The surface we are looking at belongs to a D-Ala-D-Ala carboxypeptidase family metallohydrolase from Pseudomonadota. It takes in parts of helices, two loop stretches and a strand near the end of the chain, and an antibody Fv lies across it.

Here is the target: MSERISPHFRRGEFACSCGCGFDTVDHGTLEILEATREHFGVPVTVTSGCRCPEYNARIGGAAHSQHKVSRAADIQVKGVDPDEVHDWIDANFPFVSLGRYDTFTHVDTRSDGPARWDG

And here is the starting antibody: VH: EVQLVESGGGLVQPGGSLRLSCAASGFSLSSHTMHWVRQAPGKGLEWVAYISPDGGFTSYADSVKGRFTISADTSKNTAYLQMNSLRAEDTAVYYCARLDKRRGRRRRSKVSLMLEYWGQGTLVTVSS VL: DIQMTQSPSSLSASVGDRVTITCRASQSISSYLAWYQQKPGKAPKLLIYSASTLQSGVPSRFSGSRSGTDFTLTISSLQPEDFATYYCQQTSLFSFTFGQGTKVEIK

Predicted structure:
Amino acid sequence: MSERISPHFRRGEFACSCGCGFDTVDHGTLEILEATREHFGVPVTVTSGCRCPEYNARIGGAAHSQHKVSRAADIQVKGVDPDEVHDWIDANFPFVSLGRYDTFTHVDTRSDGPARWDG
Amino acid sequence: EVQLVESGGGLVQPGGSLRLSCAASGFSLSSHTMHWVRQAPGKGLEWVAYISPDGGFTSYADSVKGRFTISADTSKNTAYLQMNSLRAEDTAVYYCARLDKRRGRRRRSKVSLMLEYWGQGTLVTVSS
Amino acid sequence: DIQMTQSPSSLSASVGDRVTITCRASQSISSYLAWYQQKPGKAPKLLIYSASTLQSGVPSRFSGSRSGTDFTLTISSLQPEDFATYYCQQTSLFSFTFGQGTKVEIK
């Protein structure tokens, strides 16, 4: 069991899916995820955290993906529509970048944001 | 017509406390992030704090962390800055300001953020 | 934290002069920078957002530009009402930091 890095999240939840061990997360990104968890009151699943360069390329990720630098997370909130999650974060944290997807919400803390896009 | 009116400033001794109010009209505090920005006499602007619309997220400048608390009461449409353990360097005009955002129409767009509306400021003097 | 280094701290100029004020960000902030004008005893007034977009009602003699992490506010022909202090502000991260300010004085 990986170390707990905040009240509701463990480091291993952010690990690259390829198994390389890349599992860090930006403090600001973690704060947004904690705020989201507290607001909705239900489990938040990190469906994608870190992506090492090789894994990111293999799955067709953007060359400058914030997942490659530990600043991004793709999340699902149990029983909550991804659009509702997106809209709540947009209203409360307008300075973060958000991607709207059919089955998850992308959030990242890029310093050259905030960006908004549809997946 | 968006308006912001600060109040609660005054003279206070070091170590004392004050609570500033920012009364908003023409919009609901539940729809915008609110900020406090201060300006010491003869000095530049210093961002102090902000609060998210639902009050769930707050952020503070290092110079005030642990001493100042930003809050909001949406039923009164008023934001507050509770200032404790005041120091001489906290002497300033305190402004509240509303964060506005603008988004382009493209599928991928940037969100422009700015402090478009400001109050007139309220003076806080910390002196023995 | 992103530091905003603004220069010069003050300048003197004559009506009609071209005035240039710069801000440098300590890291990339893309175009997420605003410029404000402040006159004595008044609250700051937004001039420019997103580095180069003029706020409604701001005269066209004001312009902003970006080159990497360097941002410039230009007044193409200084008018008497432009003597004021100018501030840049980064708007891209959690702590909305300002530059130190540039006081523009009429000779």
């Amino acid at each position: 069991m990986s170390e707990r890095i905040s009240p509701h999240f463990r480091r291993g939840e952010f690990a690259c899916s390829c198994g390389c061990g890349f599992d860090t997360v930006d403090h600001g990104t973690l704060e947004i995820l904690e705020a989201t968890r507290e607001h909705f009151g239900v489990p938040v699943t990190v469906t994608s955290g870190c992506r090492c360069p090789e894994y990111n390329a293999r799955i067709g990720g953007a060359a400058h993906s914030q997942h490659k630098v530990s600043r991004a997370a793709d999340i699902q909130v149990k029983g909550v529509d991804p659009d509702e999650v997106h809209d709540w974060i947009d209203a409360n944290f307008p300075f973060v970048s958000l991607g709207r997807y059919d089955t998850f919400t992308h959030v990242d803390t890029r310093s050259d944001g905030p960006a908004r896009w549809d997946g | 017509e968006v308006q912001l009116v600060e109040s609660g400033g005054g003279l206070v001794q070091p170590g004392g406390s004050l609570r500033l109010s920012c009364a908003a009209s023409g919009f609901s505090l539940s729809s915008h992030t609110m900020h406090w920005v201060r300006q010491a006499p003869g000095k530049g602007l210093e961002w102090v704090a902000y609060i998210s619309p639902d009050g769930g997220f707050t952020s503070y400048a290092d110079s005030v962390k642990g001493r100042f608390t930003i809050s909001a009461d949406t039923s009164k449409n008023t934001a507050y800055l509770q200032m404790n353990s005041l120091r001489a360097e906290d002497t300033a005009v305190y402004y509240c300001a509303r964060l506005d955002k603008r988004r382009g129409r493209r599928r991928r767009s940037k969100v422009s953020l700015m402090l478009e509306y400001w109050g007139q400021g309220t003076l806080v003097t910390v002196s023995s | 934290d992103i530091q905003m280094t603004q220069s010069p701290s003050s300048l003197s100029a004559s009506v009609g002069d071209r005035v240039t004020i710069t801000c440098r960000a300590s890291q990339s902030i893309s175009s997420y920078l605003a410029w404000y004008q402040q006159k004595p005893g008044k609250a700051p007034k937004l001039l420019i957002y997103s580095a180069s977009t003029l706020q409604s009602g701001v005269p066209s003699r004001f312009s902003g530009s970006r080159s990497g992490t360097d941002f410039t506010l230009t007044i193409s022909s200084l008018q008497p009402e432009d003597f004021a202090t100018y501030y840049c502000q980064q708007t891209s991260l959690f702590s909305f930091t300002f530059g130190q300010g540039t006081k523009v004085e009429i000779k």

Binder residues carry H: or L: for the heavy or light chain, and target residues have no prefix. Numbering runs sequentially along each chain. Every structure and every change in binding comes from computation, with nothing measured.

We begin in the third heavy-chain loop with H:V111Y. The valine packs against P114 and R116 and makes a backbone hydrogen bond with P114. Predicted affinity falls far below that of the starting design, our running best. No reliable bound arrangement emerges, so we can only infer that the site is too tight for a tyrosine ring.

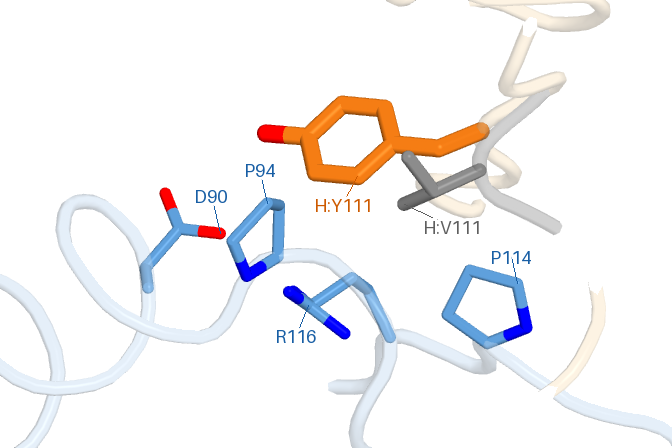
H:V111Y near target D90, P94, P114 and R116, with the old side chain gray, the new one orange and target residues blue. Throughout, dashed lines are the polar contacts of just the one model drawn; some don't hold up in repeat predictions, and the text doesn't count them.

Round two is H:L113V, at a leucine resting on P94 and F95. Relative to the running best, the modelled interaction is much weaker. The complex cannot be placed with confidence. Perhaps this hydrophobic patch needs leucine's particular reach and shape.

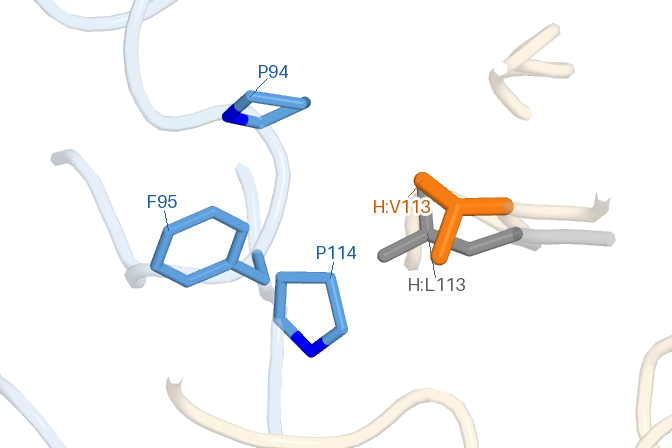
H:L113V beside target P94, F95 and P114.

Over on the light chain, L:S92L replaces a serine that hydrogen-bonds to the backbone of S111. The model says this greatly weakens the interface. Again we get no trustworthy structure. Leucine lacks the hydroxyl, and its bulk may crowd the target's loop.

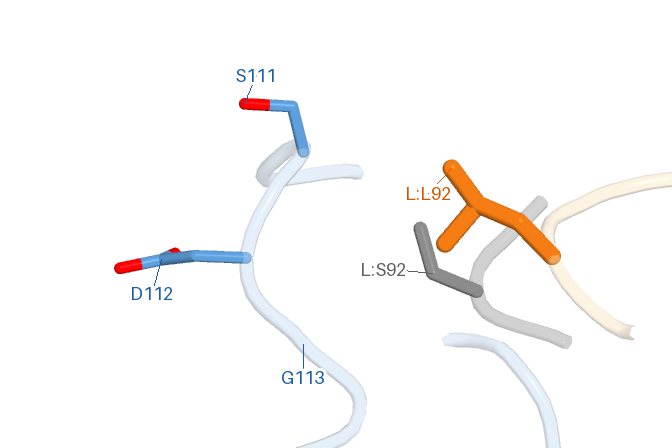
L:S92L beside target S111, D112 and G113.

Next comes H:R108Y. This arginine packs on W117 and sits close to another positive charge, R110. For binding, the edit is predicted to be beneficial. Tyrosine keeps the W117 contact and adds A115, while H:K110 gains a hydrogen bond to the D112 backbone. The likely benefit is more packing without the charge repulsion. We carry H:R108Y forward.

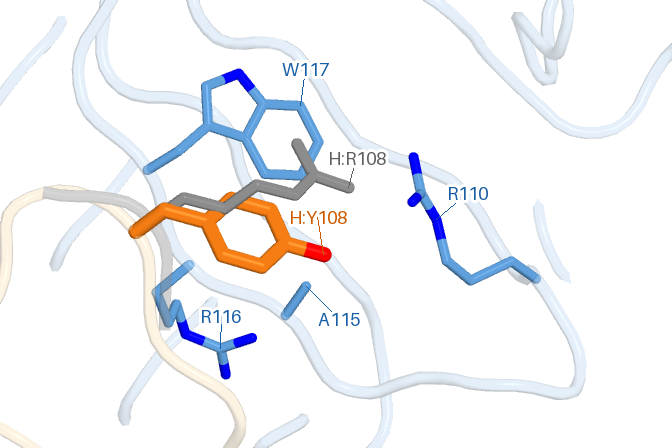
H:R108Y among target R110, A115, R116 and W117.

Round five, H:D54I, removes an aspartate that hydrogen-bonds to W88. In the calculation, the binder is about as sticky toward the target as before. Isoleucine bonds to N92 through its backbone, as does neighboring H:G55, and L:F94 picks up T109, while H:K110 loses its bond. Gains and losses may cancel, and we keep the aspartate.

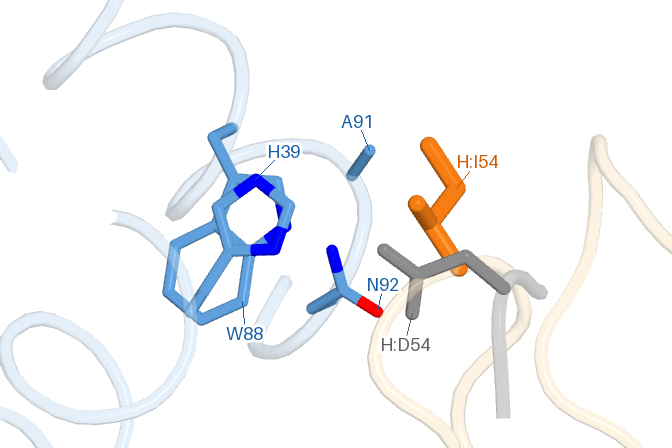
H:D54I near target H39, W88, A91 and N92.

Now we reverse a charge with H:R103D, where arginine lies against R116. The prediction suggests poorer binding. Aspartate finds no lasting contact, and H:K101 loses its hydrogen bond to the D90 backbone. A short acid probably cannot replace the long arginine's packing, so the running best stands.

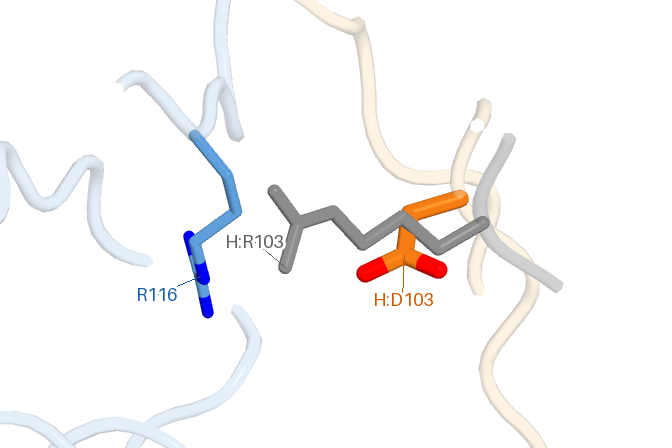
H:R103D with target R116.

In round seven we have H:S109R. The serine pairs with R116, backbone to backbone. This variant's predicted affinity roughly matches the running best. Arginine preserves the pairing, packs on R116 and forms a salt bridge with D118. Among other shifts, however, H:R103 leaves R116 for a salt bridge with D90, and H:K110 lets go of D112. Contacts seem to be traded with little net gain, and the serine stays.

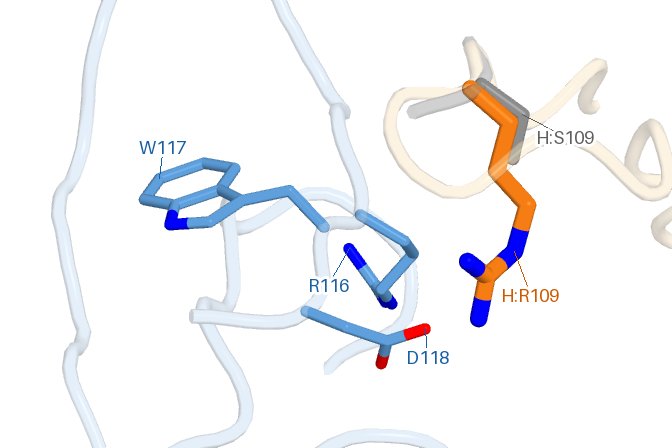
H:S109R alongside target R116, W117 and D118.

H:T33V takes us to the first heavy-chain loop, where threonine only grazes A91 and P94. Relative to the running best, the computed interaction is stronger. Valine packs on P94, although H:K110 loses its bond to D112. Swapping a hydroxyl for a methyl keeps the size and plausibly suits the nonpolar proline ring. This edit joins the running best.

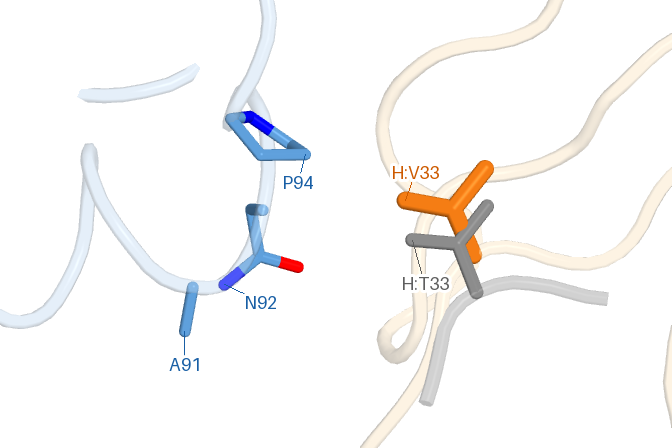
H:T33V near target A91, N92 and P94.

Next door, H:H32Y changes a histidine with no consistent target contact. The model says the interface remains about as strong. Tyrosine makes no steady contact either, which probably explains the indifference, though H:R107 now packs on D118. We keep the histidine.

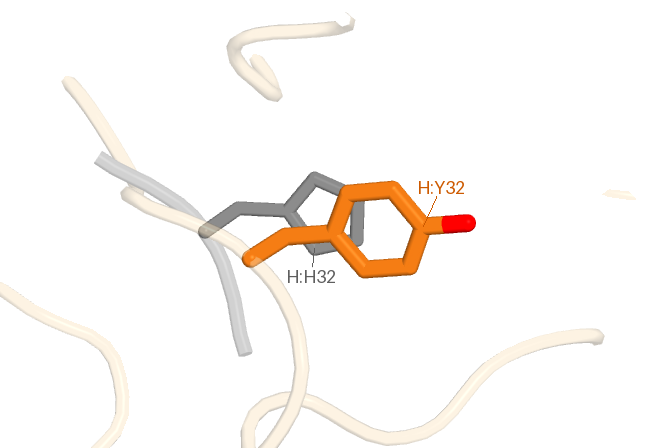
H:H32Y, with no target residue close enough to be drawn.

Round ten is H:V111T, back at the valine that touches P114 and R116. For binding, this is predicted to be detrimental. Threonine retains the backbone bond and packing with P114 but loses R116, and a new bond from H:R107 to the G119 backbone apparently does not compensate. Taken with the tyrosine result, this suggests a site that wants something both compact and nonpolar. Valine stays.

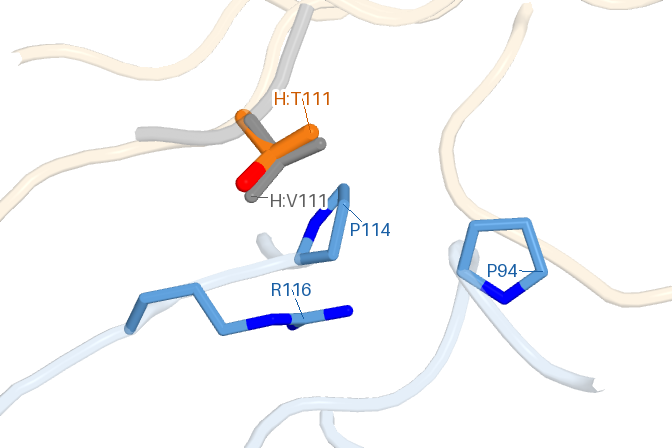
H:V111T near target P94, P114 and R116.

Round eleven tries H:R103D again, now with H:V33 in place and the arginine still against R116. The edit renders the modelled binder less sticky than the running best. This time the aspartate sits near the like-charged D90, while H:K101 comes close to the positive R116 and again loses its D90 backbone bond. Both attempts suggest that an acid here forfeits packing and unsettles its neighbor, so we leave it out.

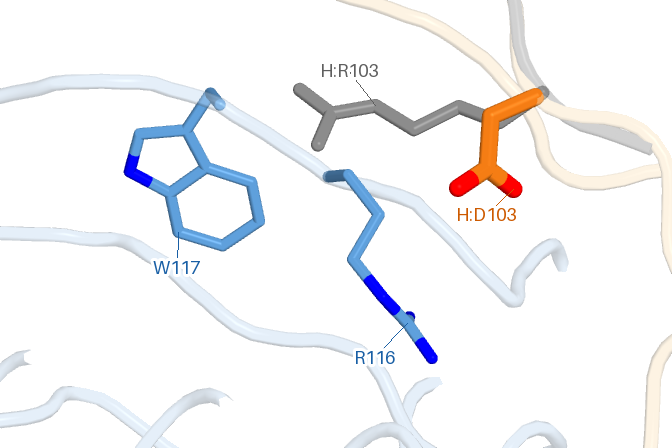
H:R103D with target R116 and W117.

With L:Y32N we move to the first light-chain loop. The tyrosine covers D112, G113 and P114 and hydrogen-bonds to the P114 backbone. The calculation suggests much better binding. Asparagine gives up that packing and bonds to the G113 backbone. H:K110 regains its D112 bond and packs on A115, while L:S92 loses its bond to S111. A smaller residue may let the target's loop settle against the heavy chain, but the contacts alone do not explain so large a gain. We carry L:Y32N forward.

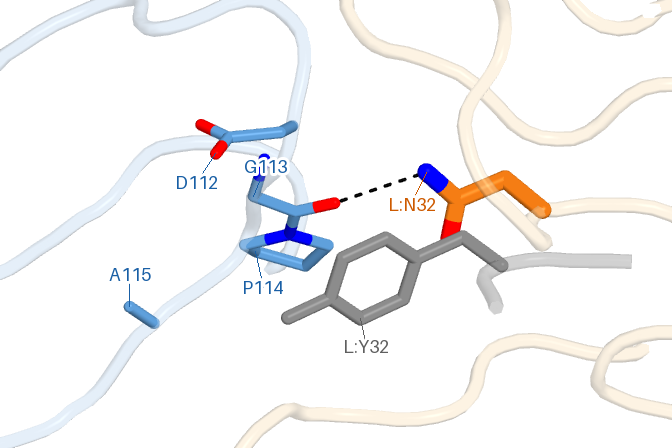
L:Y32N along target D112, G113, P114 and A115.

Round thirteen, H:S109F, revisits the serine whose backbone pairs with R116. Predicted affinity is about level with the running best. Phenylalanine keeps the pairing and packs on R116, but H:R103 again trades that packing for a salt bridge with D90, and H:K110 loses A115. As with arginine here, the backbone seems to matter more than the side chain. We stay with serine.

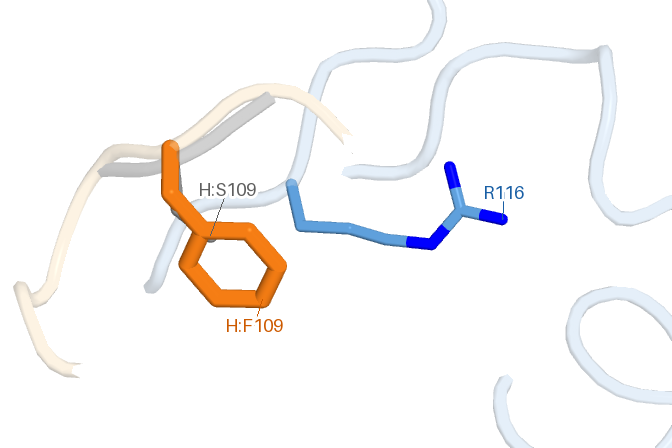
H:S109F with target R116.

Then we have L:F94R, at a phenylalanine nestled against G28, I32, F95 and T109. Relative to the running best, the predicted interaction is weaker. Arginine merely brushes the target's H27, E31 and F95. A flexible, charged side chain presumably fills this largely nonpolar site poorly, and we set it aside.

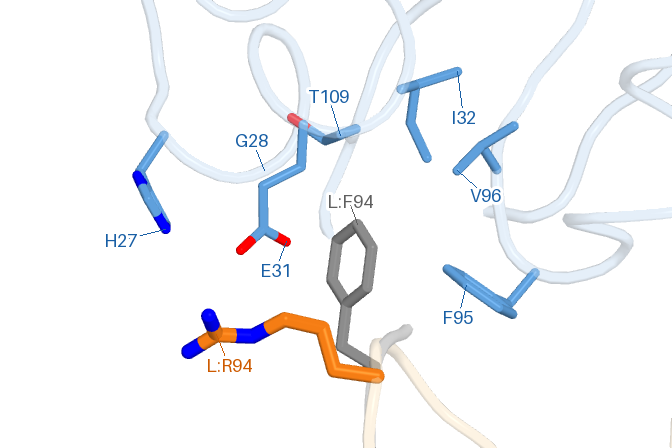
L:F94R near target H27, G28, E31, I32, F95 and T109.

H:L113Y returns us to the leucine on P94 and F95. The model says this severely weakens the interface. Tyrosine touches P94 and P114 but misses F95. H:L99 gains P94, yet H:D54 and H:K101 lose hydrogen bonds and L:L93 comes off T109. Since smaller valine also fares badly, a close fit to leucine's shape is the likely requirement, and leucine remains.

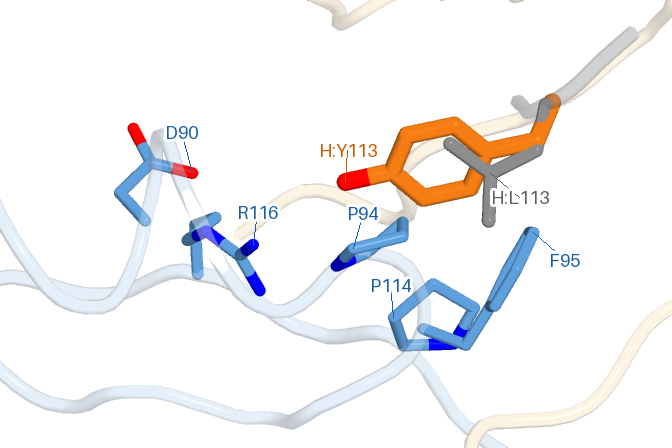
H:L113Y near target D90, P94, F95, P114 and R116.

Round sixteen is L:F94S, again replacing the ring that contacts G28, I32, F95 and T109. The predicted effect on binding is detrimental. Serine reaches only F95, and L:L93 loses T109, though H:Y50 gains a bond to the N92 backbone. Like arginine, serine seems unable to supply the ring's broad nonpolar surface, so phenylalanine stays.

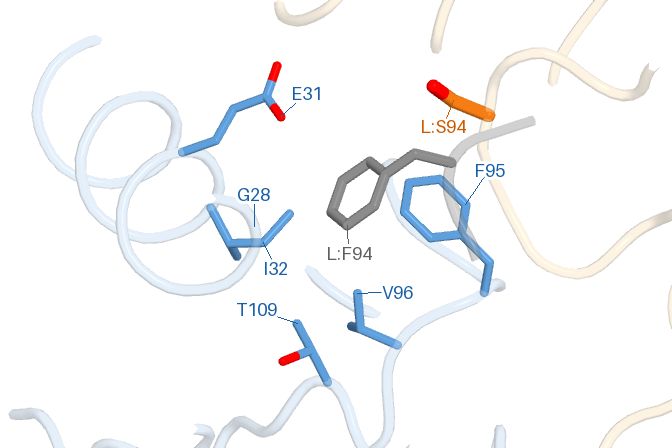
L:F94S near target G28, E31, I32, F95 and T109.

That leaves the design carrying H:R108Y, H:T33V and L:Y32N as the best overall. It is predicted to bind far better than the start, with a confidently modelled interface.

Here is its sequence: VH: EVQLVESGGGLVQPGGSLRLSCAASGFSLSSHVMHWVRQAPGKGLEWVAYISPDGGFTSYADSVKGRFTISADTSKNTAYLQMNSLRAEDTAVYYCARLDKRRGRRRYSKVSLMLEYWGQGTLVTVSS VL: DIQMTQSPSSLSASVGDRVTITCRASQSISSNLAWYQQKPGKAPKLLIYSASTLQSGVPSRFSGSRSGTDFTLTISSLQPEDFATYYCQQTSLFSFTFGQGTKVEIK

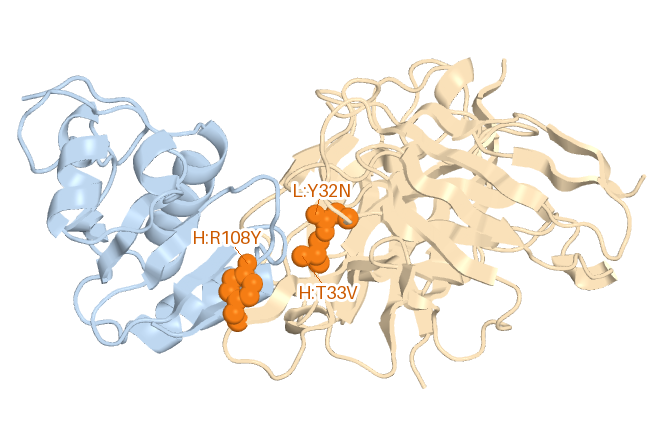
The whole final complex, with the target pale blue, the binder pale orange and side chains that differ from the start as orange spheres.

So what does this target want? The predictions favor well-fitted nonpolar side chains around P94 and F95: valine at H:33, leucine at H:113 and phenylalanine at L:94, which also reaches G28 and I32. Along P114 to D118, they favor backbone pairing through H:107, H:109 and H:111, with compact valine at H:111 and an uncharged aromatic at H:108 against A115 and W117. Beside G113, they prefer a small polar asparagine at L:32 to tyrosine. The H:K101 salt bridge to D90 and the second heavy-chain loop's contacts around N92 persist in the final model, though their importance is largely untested.

H:32, H:54 and H:109 tolerate the substitutions tried, without predicted gain. The predictions disfavor a positive charge at H:108 next to R110, an acid at H:103, a bulky hydrophobe at L:92, resizing H:111 or H:113, and polar replacements at H:111 or L:94.